Researcher: The target is an AraC family transcriptional regulator from Paraglaciecola polaris, the 4-hydroxyphenylacetate 3-monooxygenase operon regulatory protein: MKKNETFEQFRQLIEHHYIEHWSVSDYASQIGMTESKLYALCKKMTDQTPSKIIQQRLLIEAKRNLVYTIKPINVIAYELGFQDPAYFSRFFNQQTGISARDFRRRHQV

The starting binder is an antibody Fv: VH: QVQLQQSGAELVRPGTSVKISCKASGYSFTRYILGWVKQRPGHGLEWIGDIDTSLGLTNYNEKFKGKATLTADTSSSTAYMQLSSLTSEDSAVYFCATRNRTSIYWGQGTTLTVSS VL: DIQMTQSSSSFSVSLGDRTTITCKASEDIYNEVAWFQQKPGNAPRLLISGGSKLQTGVPSRFSGSGSGKDYTLSITSLQTEDVATYYCQQKVEMPLTFGGGTKLEIK

Computed backbone of the complex, before any changes:
Amino acid sequence: MKKNETFEQFRQLIEHHYIEHWSVSDYASQIGMTESKLYALCKKMTDQTPSKIIQQRLLIEAKRNLVYTIKPINVIAYELGFQDPAYFSRFFNQQTGISARDFRRRHQV
Amino acid sequence: QVQLQQSGAELVRPGTSVKISCKASGYSFTRYILGWVKQRPGHGLEWIGDIDTSLGLTNYNEKFKGKATLTADTSSSTAYMQLSSLTSEDSAVYFCATRNRTSIYWGQGTTLTVSS
Amino acid sequence: DIQMTQSSSSFSVSLGDRTTITCKASEDIYNEVAWFQQKPGNAPRLLISGGSKLQTGVPSRFSGSGSGKDYTLSITSLQTEDVATYYCQQKVEMPLTFGGGTKLEIK
Repeated sequence: MKKNETFEQFRQLIEHHYIEHWSVSDYASQIGMTESKLYALCKKMTDQTPSKIIQQRLLIEAKRNLVYTIKPINVIAYELGFQDPAYFSRFFNQQTGISARDFRRRHQV
Repeated sequence: QVQLQQSGAELVRPGTSVKISCKASGYSFTRYILGWVKQRPGHGLEWIGDIDTSLGLTNYNEKFKGKATLTADTSSSTAYMQLSSLTSEDSAVYFCATRNRTSIYWGQGTTLTVSS
Repeated sequence: DIQMTQSSSSFSVSLGDRTTITCKASEDIYNEVAWFQQKPGNAPRLLISGGSKLQTGVPSRFSGSGSGKDYTLSITSLQTEDVATYYCQQKVEMPLTFGGGTKLEIK
């Protein structure tokens, strides 16, 4: 399979499974490659690790929910597959540098 | 059936290190967060930290940074907690636990005794 | 850090009576509280999540309620198997923190 086609297969799997919090190992197995090969592919195609790509998909969805919905932050956390709001809040702050609540306040119209 | 099997009781001297293991079975080890909890008599339960192999994150209670180091070996479905520079304050029962949104599954506990 | 305070460390209660265990958070926790039961020599057991969601296999005589900073675990018609220590835990932010525990004893 060509590297571009394999990378698109990875992106499609993320779309179907990012809420389930599949590991890099799960994705690599589903594609039929080692984690090492998947890391190399992601670095070549995007200059990012597979973990970072997966995290970005979660983050984009979190931001969309914070901006375009009135859902409570705990509901967003559970819908995105986090075990509880504490884990979501830590994830969001680590990725953006601000709290989910502050992000919503700054970006809602 | 989800099972978490912890390594056996440890009797160690102050100033040393110990590594407690937690072997998982009955679920996808790489898909769920595995955490560690300390219990001393009369002191209740304290969350130490957890490892999220799916997102590649490790979270620590600030109180245990520098004391505890959490690792995992996905090929053996085993999580580890290393405790360093042991003192009598580290004598406790230590639990591993894995959880999803609705359920928590616990190991049987590992008793650590730090004695000179 | 969010502190969780269980003001009573122990209760003595008669069989068949109702009892309540209280837990106070230092900040709003938005019903993100879990309640655990622990018997000597055992790991904790989850009873209630999300403030009031009863876990599978937990008797209906257990219930949780509360809002803001103040939360309760209720046991109606106390049974001998309910003799244990009960802990609350907040799940809103890290570090995850537990209350100090409340031990139920039979009179």

Where do they meet?

Modeller: The site centres on target Y78 through F91, with H21 to D26, Q55 and L58 alongside. Numbering runs sequentially along each chain, without an antibody scheme. Every structure and binding effect here is computed rather than measured.

Researcher: The first candidate combines heavy-chain S54G and L55N. The serine touches target H21 and S23, hydrogen-bonding to the H21 backbone; the leucine rests against target L58 and F82. True or false: this would outperform the starting design.

Modeller: False, it is predicted to bind far worse, with no reliable pose. Losing a hydroxyl and a hydrophobic contact could both matter.

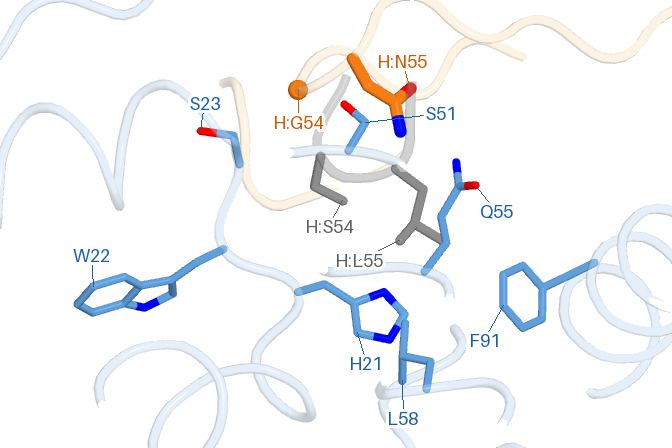
Heavy-chain S54G and L55N overlaid on the earlier pose, with old side chains gray, new ones orange, and target residues, including H21, S23 and L58, blue. Here and below, any dashes link polar atoms that lie close in one sampled model; the description keeps to bonds found in a majority of the models.

Researcher: Heavy-chain R31 touches target W22 and forms a salt bridge with D26, while heavy-chain L57 grazes target Q55, F91 and Q94. What do R31G and L57Y together do?

Modeller: They weaken predicted binding and leave the pose uncertain. Glycine cannot keep the salt bridge, though the tyrosine may share the blame.

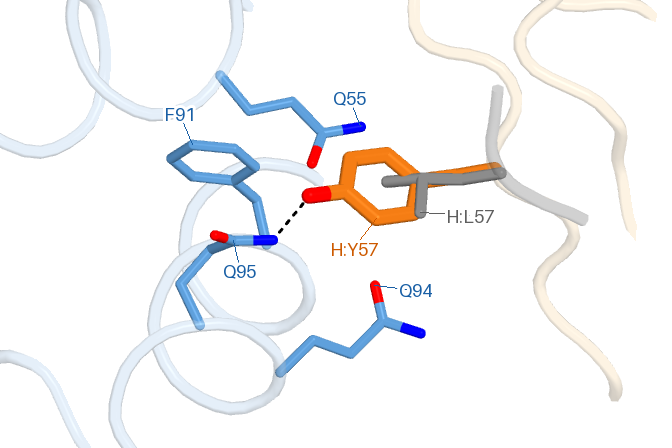
Heavy-chain L57Y beside target Q55, F91 and Q94.

Researcher: Light-chain E32 hydrogen-bonds to target N74 and Y78 and touches P85. Is E32I expected to increase affinity?

Modeller: No, a large decrease is expected. No dependable pose emerges, but isoleucine's side chain cannot accept hydrogen bonds, which this patch probably needs.

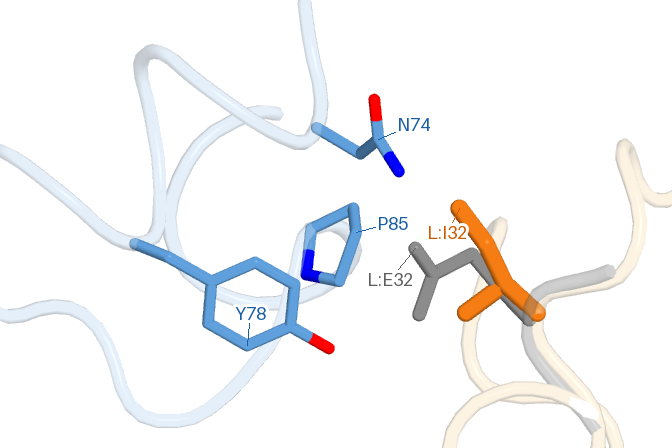
Light-chain E32I overlaid on the earlier pose near target N74, Y78 and P85.

Researcher: Heavy-chain L55, besides touching target L58 and F82, hydrogen-bonds through its backbone to target Q55. Suppose L55V is introduced alone. What happens?

Modeller: Modelled binding weakens, and the pose is unclear. Valine is still hydrophobic, but being shorter, it may not reach the surface that leucine covers.

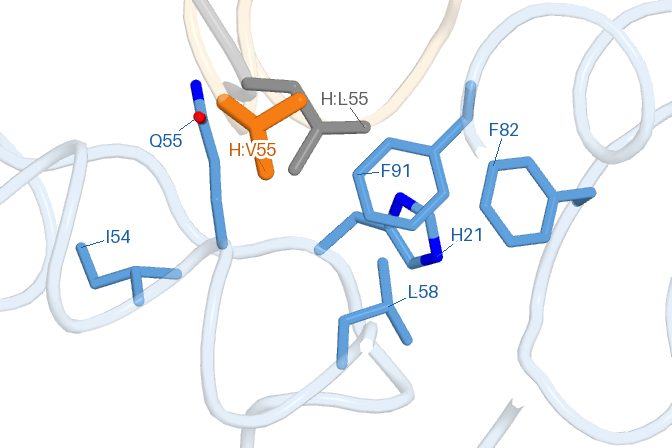
Heavy-chain L55V among target Q55, L58 and F82.

Researcher: How does heavy-chain L55E, replacing that same leucine, affect the thermodynamic favourability of binding?

Modeller: It falls sharply in the prediction. The new contacts are uncertain, but burying a charge against target L58 and F82 is probably costly. The starting design remains the best so far.

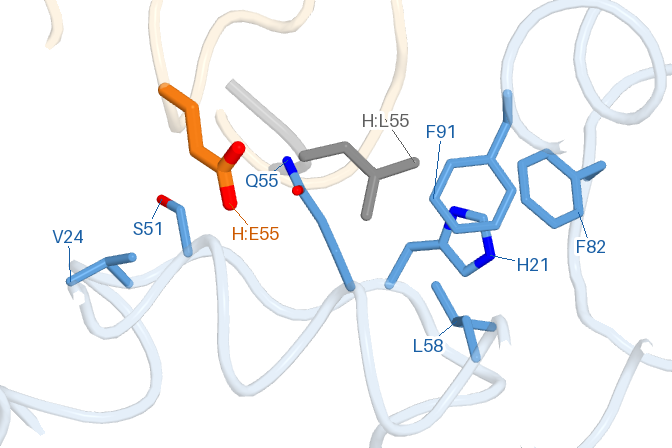
Heavy-chain L55E overlaid on the earlier pose near target L58, F82 and F91.

Researcher: Heavy-chain I33 lies against target Q83 and Y87, and light-chain E93 brushes target A86. True or false: I33Q with E93L would bind better.

Modeller: False, computed binding is much weaker, with no trustworthy pose. Glutamine may cover the target Y87 ring poorly, but the two effects cannot be separated.

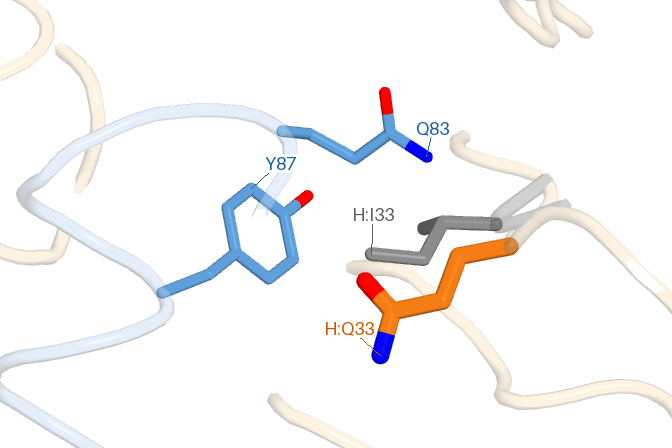
Heavy-chain I33Q overlaid on the earlier pose near target Q83 and Y87.

Researcher: Heavy-chain T30 hydrogen-bonds to target S23, and light-chain L96 presses against target Y87. What does pairing T30V with L96G do?

Modeller: It greatly weakens predicted binding, and the antibody cannot be placed reliably. Valine lacks the hydroxyl and glycine lacks a side chain; either loss could be responsible.

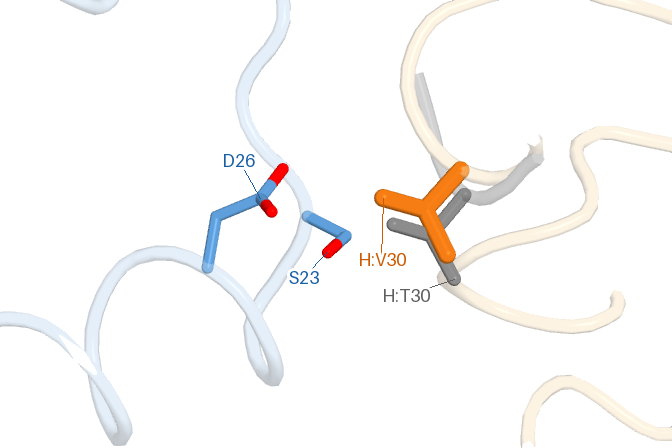
Heavy-chain T30V overlaid on the earlier pose near target S23 and D26.

Researcher: Light-chain Y30 only skims target R101. Is Y30E expected to raise affinity?

Modeller: Yes, an increase is expected, making this the best design so far. The glutamate merely grazes target N74, so direct contacts do not explain the gain. Attraction to the positive target R101 is plausible.

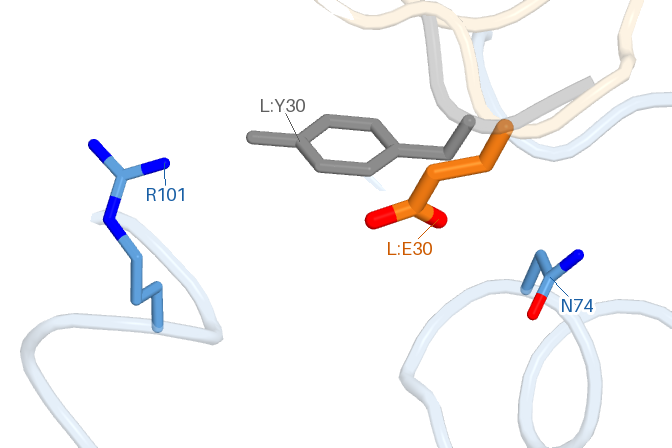
Light-chain Y30E near target N74 and R101.

Researcher: Light-chain V92 shares a backbone-to-backbone hydrogen bond with target A86. Suppose V92F is added, keeping Y30E. What happens?

Modeller: Binding is predicted to weaken. Phenylalanine keeps that bond and contacts target I73, P85 and R101, while heavy-chain S54 loses contact with target S23. The bulkier ring may shift the overall fit.

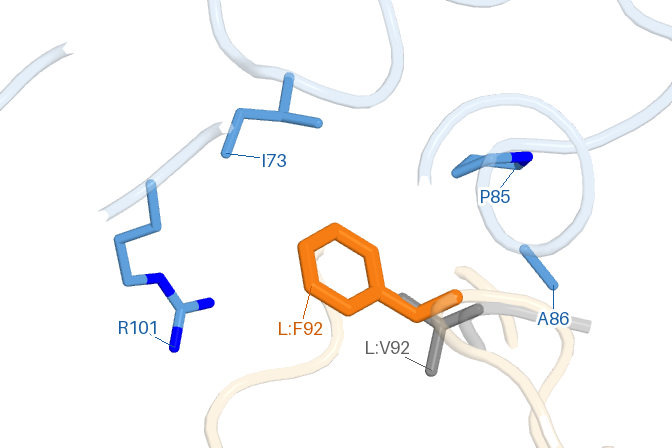
Light-chain V92F among target I73, P85, A86 and R101.

Researcher: How does light-chain V92Y, at that same valine beside target A86, affect the favourability of binding?

Modeller: It is computed to go down. The backbone bond survives, tyrosine hydrogen-bonds to target R101, and heavy-chain N59 gains a hydrogen bond to target Q94. Those contacts do not explain the decline, though both aromatic results suggest limited room. Valine stays.

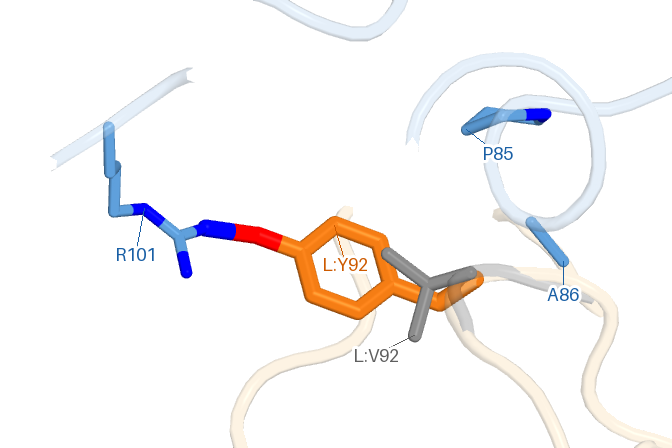
Light-chain V92Y beside target P85, A86 and R101.

Researcher: Heavy-chain L57 has only glancing contact with target Q55, F91 and Q94; light-chain M94 rests on target A86, Y87 and R90. True or false: L57F with M94E would outperform the best design so far.

Modeller: True, stronger binding is predicted, and both changes carry forward. Phenylalanine settles against target Q55 and F91, and glutamate forms a salt bridge with target R90. Heavy-chain N59 also hydrogen-bonds to that arginine, and heavy-chain D52 takes over from D50 at target Y87. Fuller packing and charge pairing may both help, but neither is tested alone.

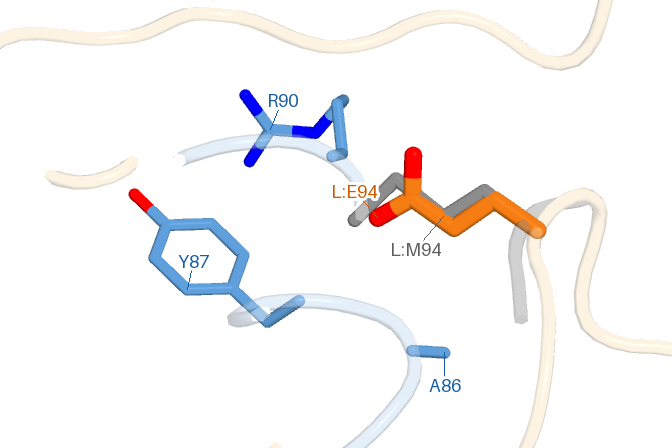
Light-chain M94E beside target A86, Y87 and R90.

Researcher: Heavy-chain F57 now sits on target Q55 and F91, while heavy-chain N100 just reaches target Q83. What do F57W and N100D do together?

Modeller: They weaken modelled binding severely. Tryptophan keeps target Q55 but loses F91, and aspartate still hardly meets target Q83. The heavy-chain R31 salt bridge and S54 hydrogen bond also disappear. An oversized ring may displace the loops, though the added charge could contribute.

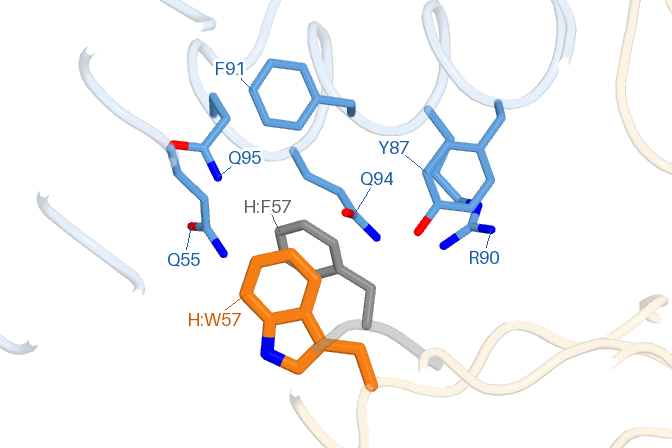
Heavy-chain F57W among target Q55, Y87 and F91.

Researcher: Heavy-chain D52 hydrogen-bonds to target Y87, as light-chain E32 does to target N74 and Y78. Is D52P with E32F expected to increase affinity?

Modeller: No, a steep drop is expected. Proline scarcely meets target Y87, and phenylalanine touches target N74 and P85 without hydrogen bonds. Heavy-chain R31 loses its salt bridge, and heavy-chain L55 leaves target L58. Removing two hydrogen-bond acceptors is a likely cause, and proline may also distort its loop.

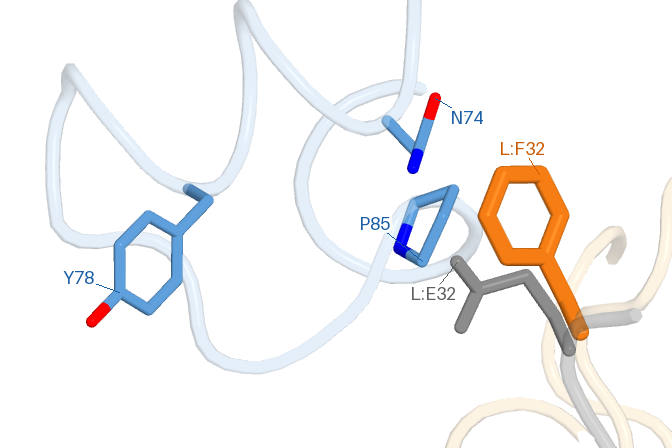
Light-chain E32F beside target N74, Y78 and P85.

Researcher: Heavy-chain R31 pairs with target D26, and heavy-chain N100 brushes target Q83. Suppose R31I and N100T come together. What happens?

Modeller: Predicted binding is far weaker, without a convincing pose. Both candidates replacing this arginine fare worse, which suggests the salt bridge matters, although each carries a second change.

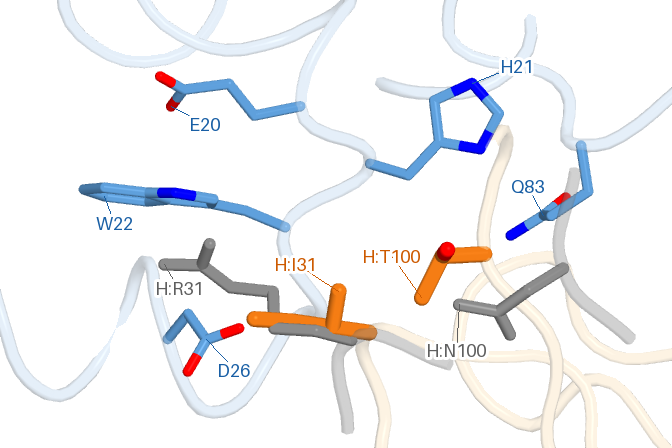
Heavy-chain R31I and N100T with target W22, D26 and Q83.

Researcher: How does heavy-chain F57Y, adding a hydroxyl to the ring against target Q55 and F91, affect the favourability of binding?

Modeller: It drops greatly in the prediction. Tyrosine contacts target Y87 and R90 instead, heavy-chain S54 loses its bond to target H21, and heavy-chain L55 loses target L58. The hydroxyl probably fits poorly where phenylalanine sits, redirecting the ring and disturbing the loop.

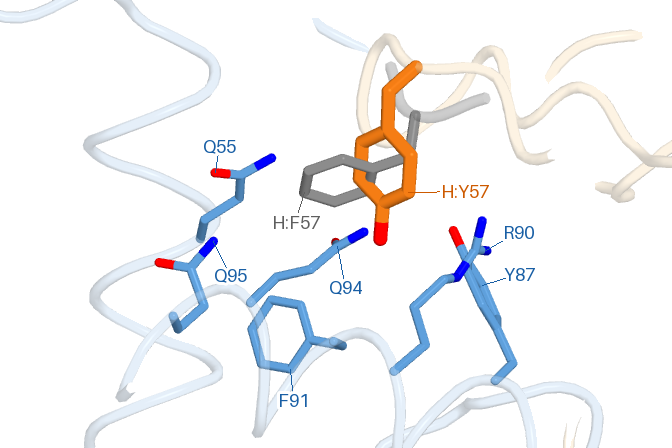
Heavy-chain F57Y among target Q55, Y87, R90 and F91.

Researcher: Which design is best overall?

Modeller: The one carrying heavy-chain L57F with light-chain Y30E and M94E: VH: QVQLQQSGAELVRPGTSVKISCKASGYSFTRYILGWVKQRPGHGLEWIGDIDTSLGFTNYNEKFKGKATLTADTSSSTAYMQLSSLTSEDSAVYFCATRNRTSIYWGQGTTLTVSS VL: DIQMTQSSSSFSVSLGDRTTITCKASEDIENEVAWFQQKPGNAPRLLISGGSKLQTGVPSRFSGSGSGKDYTLSITSLQTEDVATYYCQQKVEEPLTFGGGTKLEIK

It is predicted to bind far better than the starting design, with moderate confidence in the interface. In this final model, light-chain E30 forms a salt bridge with target R101.

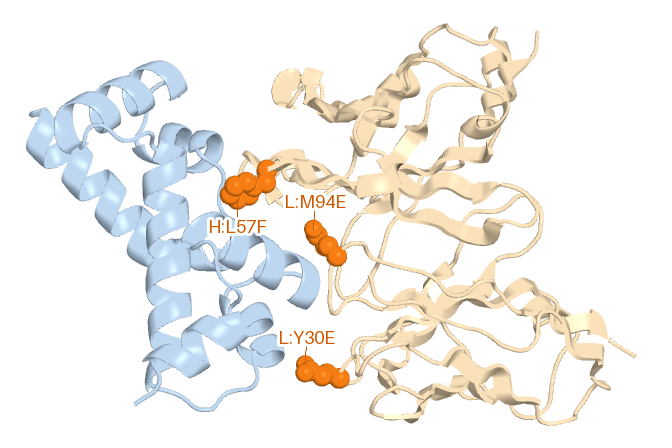
The final complex, with the target pale blue, the binder pale orange and changed side chains as orange spheres.

Researcher: What does this target want from a binder?

Modeller: The predictions favour complementary charges: light-chain E30 and E94 facing target R101 and R90, and heavy-chain R31 and R99 facing target D26 and D84. They also favour hydrogen-bonding side chains, most clearly light-chain E32 at target N74 and Y78, and more tentatively heavy-chain D52 and S54 at target Y87 and H21.

Hydrophobic contacts appear to need the right size: leucine at heavy-chain 55 against target L58, phenylalanine at heavy-chain 57 against target F91, and probably isoleucine at heavy-chain 33 against target Y87. The predictions argue against shorter or polar residues at heavy-chain 55, tyrosine and perhaps tryptophan at heavy-chain 57, hydrophobic residues at light-chain 32, and aromatic rings at light-chain 92, even when those rings add contacts.